Designing a minibinder against an Arcobacteraceae spermidine synthase

A histidine on a short helix sits in the middle of this binding site, with a leucine, a phenylalanine and several acidic side chains nearby. The target is spermidine synthase from Arcobacteraceae, possibly just one domain of it, and the binder is a helical protein of 64 residues. All structures and outcomes here are computed by a structural model, so they are plausible but untested by experiment.

Target sequence: MQNCKIISEMMVHISLCTHIWAKDVLVLKEVNEELKTECEKHKKESSFLFEEYSNIENKENKSLDVVILNSQNIDFKVVSQMQRVLRDDGLVVVESSFYSKDIEKLKKDLQAFGEHFWIVMPFNFGHTTAIIASKKYHPTADLNLHRADFLEGMEYYSSDIHLASFVFPAKVHKELTGIAKR

Starting binder: MLTRKEQRQRIEDFVDEVYKSIPGFDEREYYRLYNFIRMESRKSGRYDPDYFEELFYYYYYYLR

A model of the two together, with the target as the first chain:
């Protein structure tokens, strides 16, 4: 329960508080009560579609502002589809490997997104490292404090946690330099 | 003493007033002004309307 709520809070709110004008959001994640609840906190500003990844080929080019992706097997086909369906100011968030468990997989996933996205940054919560890949908005410089401040029912996410989640131990930060695109 | 929710609500109320009153403020300007006041108020500890007006004039003439 707590792990599922924390993951849902972070994946939804990191993405939707980074994008200034997210209207069309695609969630490629198995729907659960926690994920739906966190998305509904943005329903005044955003519309949400919940679909399986197999439907990605049916999505139009440049039709989405945000994609929330739960796939752990990030390859060039997945990254290419994300680049294709996202608008010129779009972004995607996806879970990767926790940096202390498999930093090589994290590096590989960051490099794959780096081929197509200007900003590619890992962030941490609990024992999870996720990636935000963005064509325009920077997750720490462009944080929408109004949207973050007026979220209610949070157990984990806050604007302070949002910023802190992008901070890494010094050795890991150095190891990811030149791979992450900050 | 104000709670964080009360602090944020005071800022939002002021920015809403500006958005209604000043031509040329769109949603992007709304969020930028909120962010500016939110950060300055946290630094100073001030959440009174006179302070918000000072911040707005500075934003309007020097930061836009």
């Amino acid at each position: 329960m707590q792990n599922c709520k924390i993951i849902s809070e972070m994946m939804v709110h990191i993405s939707l508080c980074t994008h200034i004008w997210a209207k069309d959001v695609l969630v490629l994640k198995e729907v659960n009560e926690e994920l739906k609840t966190e998305c509904e906190k943005h329903k005044k500003e955003s519309s949400f579609l919940f679909e399986e990844y197999s439907n990605i080929e049916n999505k139009e080019n440049k039709s989405l502002d945000v994609v929330i992706l739960n796939s752990q097997n990030i390859d060039f086909k997945v990254v290419s589809q994300m680049q294709r369906v996202l608008r010129d100011d779009g972004l995607v968030v996806v879970e990767s490997s926790f940096y202390s468990k498999d930093i090589e997989k994290l590096k590989k996933d960051l490099q794959a997104f780096g081929e197509h996205f200007w900003i590619v940054m890992p962030f941490n919560f609990g024992h999870t490292t996720a990636i935000i890949a963005s064509k325009k908005y920077h997750p720490t410089a462009d944080l929408n404090l109004h949207r973050a401040d007026f979220l209610e029912g949070m157990e984990y996410y806050s604007s302070d946690i949002h910023l802190a989640s992008f901070v890494f131990p010094a050795k890991v930060h150095k190891e990811l330099t030149g791979i992450a695109k900050r | 003493m104000l709670t964080r929710k009360e602090q944020r609500q005071r800022i939002e109320d002021f920015v809403d007033e500006v958005y209604k009153s000043i031509p040329g403020f769109d949603e992007r300007e709304y969020y930028r002004l909120y962010n500016f006041i939110r950060m300055e108020s946290r630094k100073s500890g001030r959440y009174d309307p006179d302070y918000f007006e000072e911040l707005f004039y500075y934003y309007y003439y020097y930061l836009r």

That histidine is the target's H146. The binder's first helix faces it and the target's D149, F150, E152 and D160, while the second runs from the target's I20 and W21 across L145 and H146 to S159 and D160. Every mutation is made in the binder, and each mutant is compared with the working design, meaning the best one so far.

1. K5A ranks far below the starting design for predicted binding. K5, on the first helix, forms a salt bridge with the target's E152, which alanine cannot do. Losing that charge pair may contribute, but the model cannot place this mutant reliably, so the cause is uncertain.

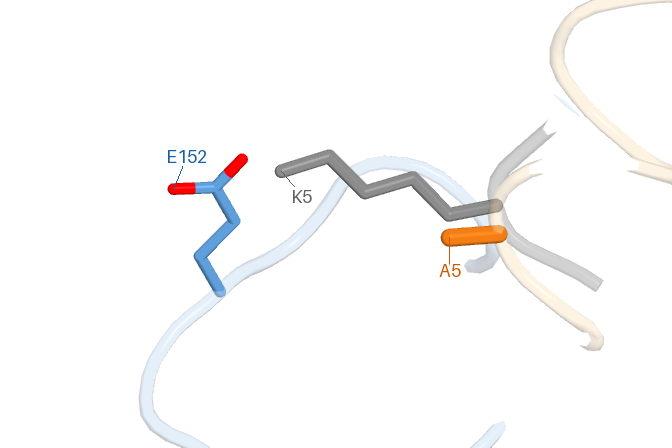
K5A beside the target's E152, with the old side chain in gray, the new one in orange and target residues in blue. These views use one predicted model apiece and draw its polar contacts as dashes; the description keeps to bonds found in a majority of the models.

2. With N35M, predicted affinity sinks far below that of the working design. N35, on the second helix, rests against the target's L145 and hydrogen bonds to the backbone of L143 and L145. Methionine has no amide to make those bonds, which may be why no dependable binding mode emerges.

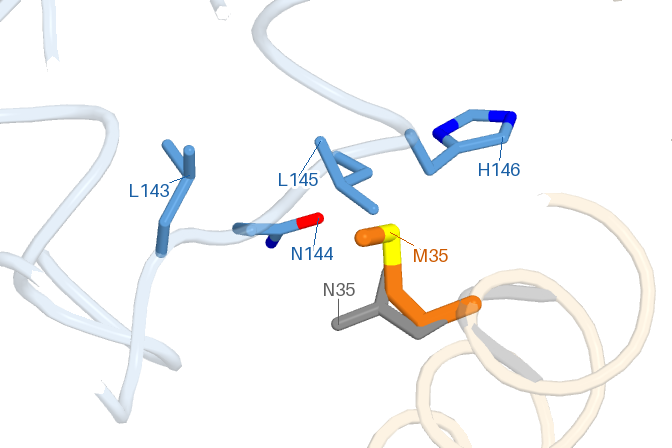
N35M laid onto the earlier design's pose, with the target's L143, N144, L145 and H146.

3. Given R4K and R38F, the binder is expected to hold the target much less well. R4 pairs with the target's D160, while R38 lies against L145, forms a salt bridge with D149 and hydrogen bonds to S159. Lysine keeps the charge at position 4, but phenylalanine gives up all the polar chemistry at 38. The complex is poorly defined, and neither mutation can be blamed alone.

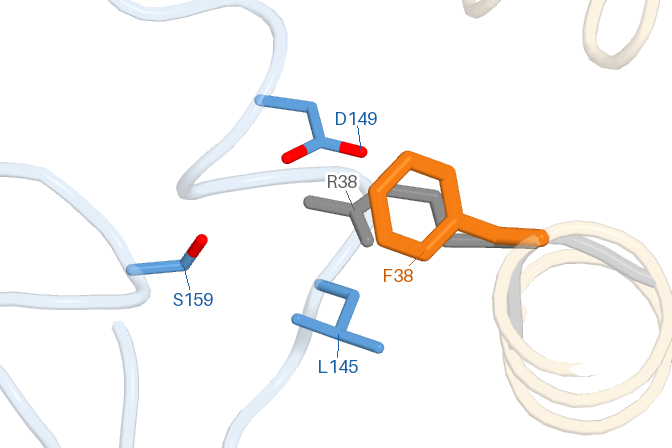
R38F laid onto the earlier design's pose, with the target's L145, D149 and S159.

4. The Y31E mutant shows sharply reduced binding in the model. The ring of Y31, on the second helix, nestles against the target's I20, N144 and H146. Glutamate has no settled placement here, perhaps because it replaces a broad contact surface with a charge that is costly to bury.

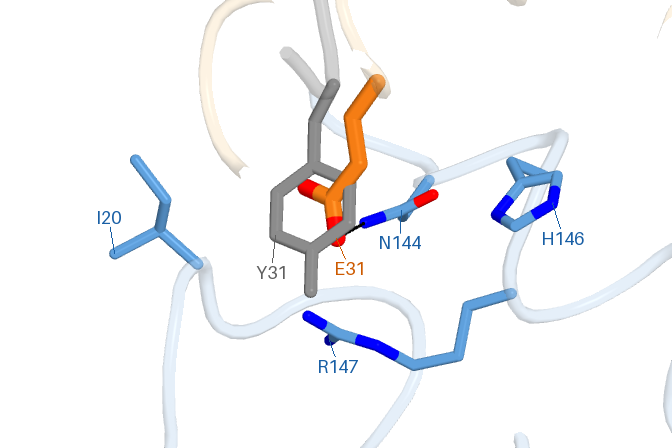
Y31E with the target's I20, N144, H146 and R147.

5. Bottom line on R28M with R38M: poorer predicted binding. The first mutation removes a positive charge that sits close to the target's K136, also positive. The second keeps a long side chain but cannot reproduce arginine's bonds to the target's D149 and S159. That loss may outweigh any relief from repulsion, though the pose is uncertain and the effects cannot be separated.

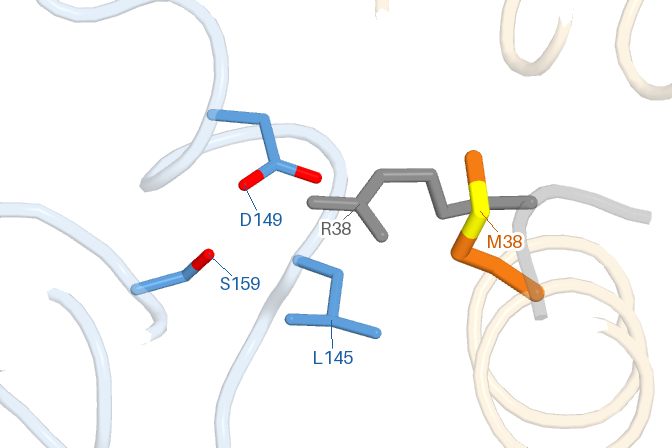
R38M with the target's L145, D149 and S159.

6. Set against the working design, R8Y ranks higher for predicted binding. R8, on the first helix, touches the target's D149 and F150 and forms a salt bridge with D149. Tyrosine keeps both neighbors without the salt bridge, suggesting that a ring beside F150 is worth more than the charge. Elsewhere, the binder's R28 settles against the target's I20, and its R4 lets go of the target's D160. R8Y joins the working design.

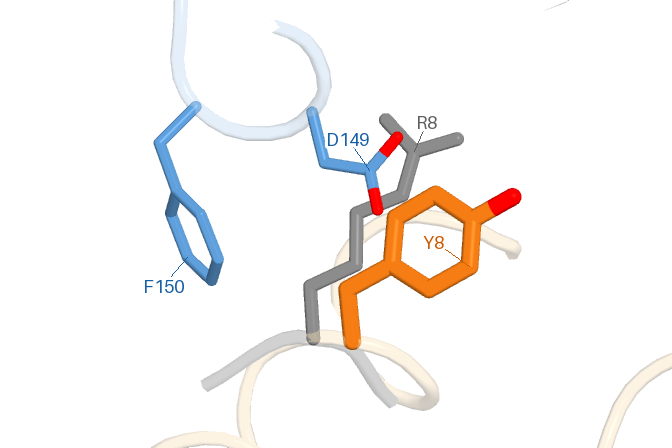
R8Y with the target's D149 and F150.

7. With K5R, computed affinity stays about level. Arginine preserves the salt bridge to the target's E152 and also leans on E152 and F150. The extra contact brings no clear benefit, so the working design keeps K5.

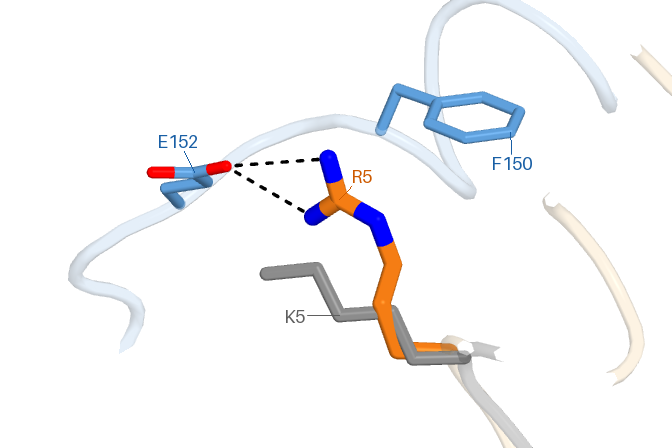
K5R with the target's F150 and E152.

8. If the binder is given K5T, it is predicted to bind much as before. Threonine loses the salt bridge to the target's E152 and makes no lasting contact of its own. The bridge therefore looks dispensable, at least with Y8 present, and the contacts do not explain why alanine fares so badly in the starting design. K5 stays.

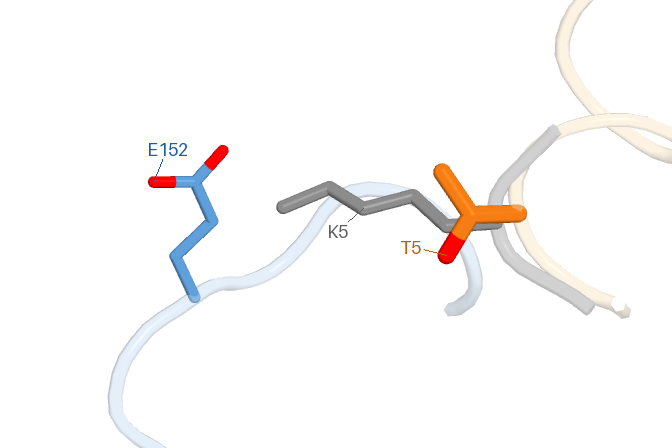
K5T with the target's E152.

9. The mutant combining E27G and R38N shows greatly reduced predicted binding. Glycine removes the side chain that touches the target's W21 and tends to loosen a helix. Asparagine is uncharged and probably too short to stand in for R38 at the target's D149 and S159. Either change could be why the model finds no convincing fit.

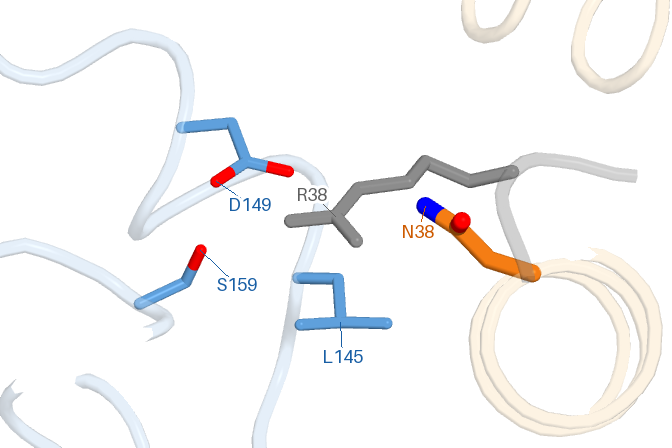
R38N with the target's L145, D149 and S159.

10. The verdict on Y8K is much poorer predicted binding. Lysine restores a positive charge near the target's D149 but removes the ring lying against D149 and F150, and the binder's position becomes unclear. Tyrosine and the original arginine both end in flat groups, which may suit this surface better than lysine's flexible tip.

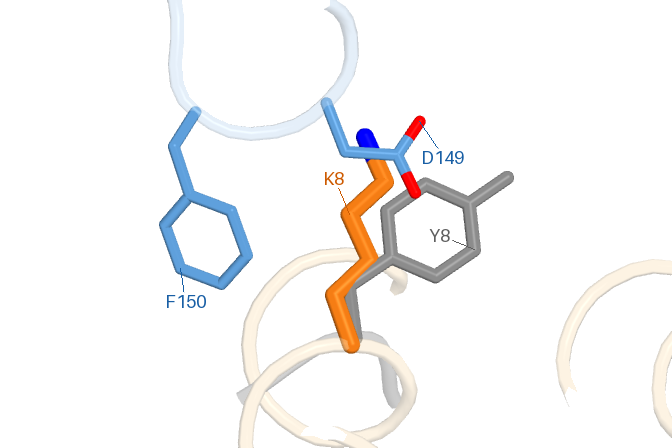
Y8K with the target's D149 and F150.

11. Compared with the working design, E12Y plus Y34I ranks far lower for predicted binding. E12, on the first helix, hydrogen bonds to the target's H146 and touches F150. Y34, on the second, spans the target's L145, H146 and F150 and hydrogen bonds to D149. Isoleucine lacks that reach and hydroxyl, while a ring at 12 might crowd the histidine. With two changes and no trustworthy pose, both explanations are tentative.

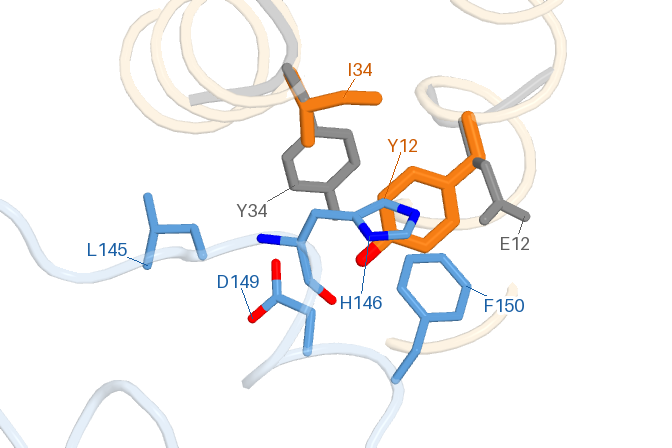
E12Y and Y34I laid onto the earlier design's pose, with the target's L145, H146, D149 and F150.

12. With Y31W, predicted affinity falls a long way. Y31 sits against the target's N144 and H146, and the model cannot settle on an arrangement for tryptophan in its place. Being aromatic is apparently not enough, and the larger ring may not fit.

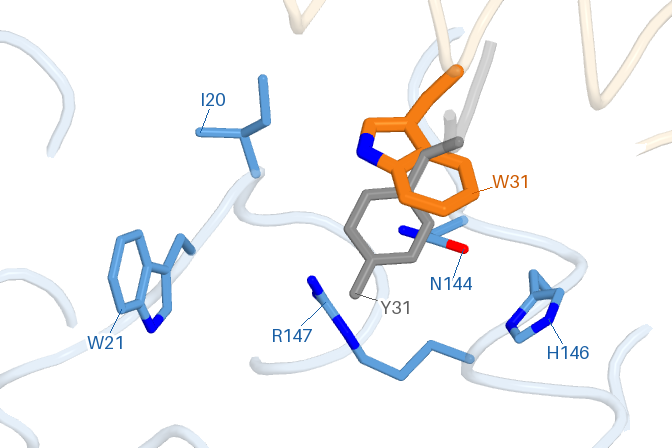
Y31W with the target's I20, W21, N144, H146 and R147.

13. Given E27Q, the binder is expected to bind the target better. Glutamate and glutamine at this second-helix position both rest against the target's W21, so that contact does not explain the gain. Removing a negative charge may help near the target's E45, to which the binder's Y31 hydrogen bonds in this mutant. E27Q is carried forward.

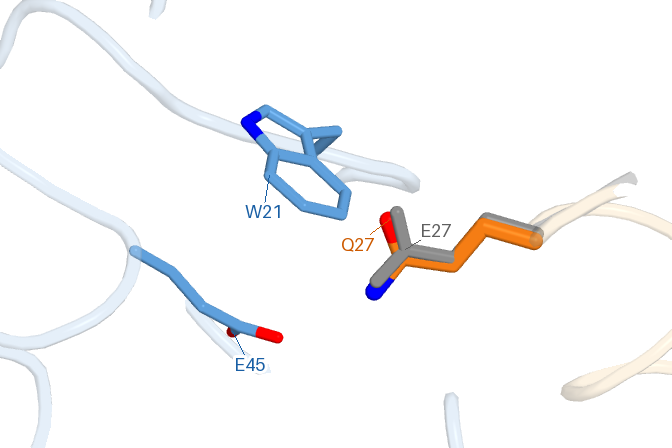
E27Q with the target's W21 and E45.

14. The E12K mutant shows essentially unchanged binding in the model. Lysine still touches the target's H146 and F150 but loses the hydrogen bond to H146, while the binder's Y30 gains one. That exchange may be why reversing the charge costs so little. The working design keeps E12.

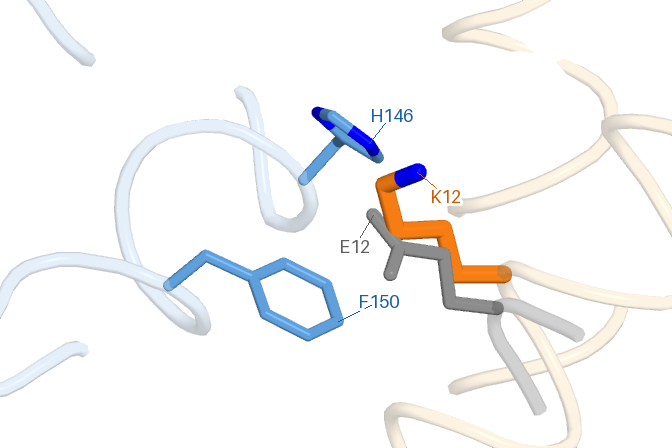
E12K with the target's H146 and F150.

15. Bottom line on Y31L: weaker predicted binding. Leucine keeps the contacts with the target's N144 and H146 and also reaches I20, but it loses the hydrogen bond to E45. Along with the glutamate and tryptophan results, this suggests that tyrosine's size, flat ring and hydroxyl suit the spot as a combination.

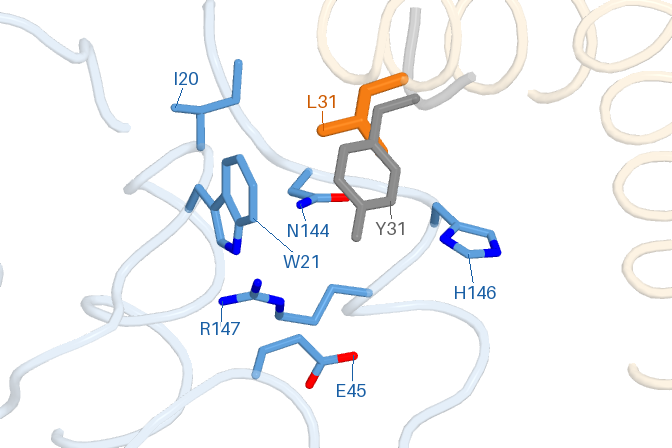
Y31L with the target's I20, W21, E45, N144, H146 and R147.

16. Next to the working design, Y8I with Y31D ranks far lower for predicted binding. One ring is taken from the target's D149 and F150, the other from N144 and H146, and aspartate brings a negative charge toward the target's E45. No reliable complex results. This echoes Y31E, though isoleucine may share the blame.

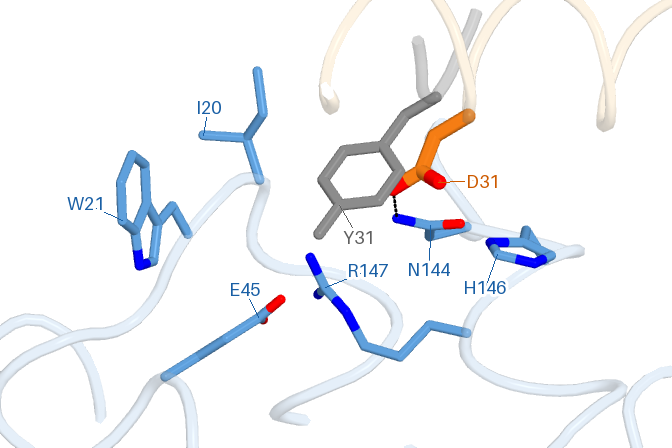
Y31D with the target's I20, W21, E45, N144, H146 and R147.

17. With Y8K, now made alongside Q27, computed affinity drops below that of the working design. The penalty is milder this time, and lysine does lie against the target's D149 and F150, though without forming a salt bridge. Touching the same residues seems to be no substitute for the ring's broad face.

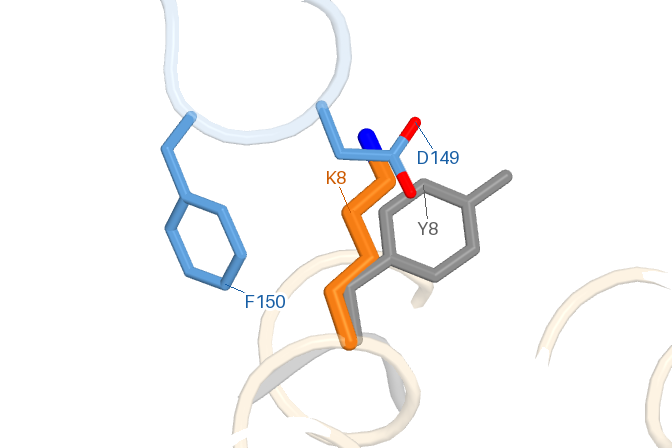
Y8K with the target's D149 and F150.

18. If the binder is given R28Y and F52L, it is predicted to bind better. Tyrosine takes over arginine's contact with the target's I20, plausibly offering a better nonpolar partner and removing a charge near the target's K136. Position 52, on the third helix, has no steady hold on the target with either side chain, and the binder's Y31 loses its hydrogen bond to the target's E45. Neither mutation is tested alone, so the credit belongs to the pair, and both are kept.

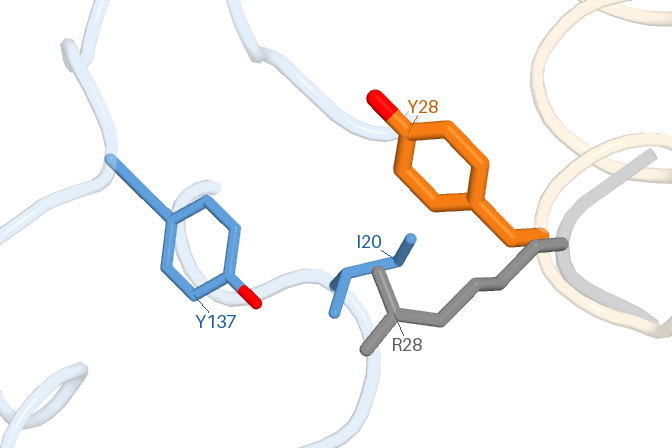
R28Y with the target's I20 and Y137.

The best design overall carries R8Y, E27Q, R28Y and F52L. It ranks far above the start for predicted binding, with a confidently modelled interface in which Y31 now hydrogen bonds to the target's R147 and the binder's M39 touches the target's L145.

Final binder: MLTRKEQYQRIEDFVDEVYKSIPGFDQYEYYRLYNFIRMESRKSGRYDPDYLEELFYYYYYYLR

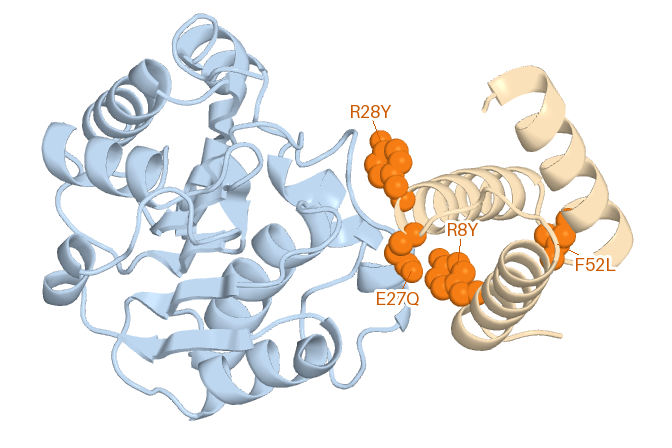
The final complex, with the target in pale blue, the binder in pale orange and side chains that differ from the start as orange spheres.

For this target, the predictions favor tyrosines around its H146 and F150, backed by well-placed polar groups. Binder position 8 prefers tyrosine to arginine or lysine, and position 31 prefers it to glutamate, leucine or tryptophan. The amide of N35 suits the target's backbone at L143 and L145. Y34 and R38 both bond to the target's D149 and look worth keeping, although each is only ever changed alongside another residue.

At the edge, the predictions favor neutral glutamine at 27, beside the target's W21, and tyrosine at 28, against its I20, the latter in company with L52. Position 12 accepts glutamate or lysine, and position 5 accepts lysine, arginine or threonine once Y8 is present, though alanine fares badly in the starting design. The changes to avoid are an acid or an oversized ring at 31, lysine at 8, and replacements that strip the polar groups from 34, 35 or 38.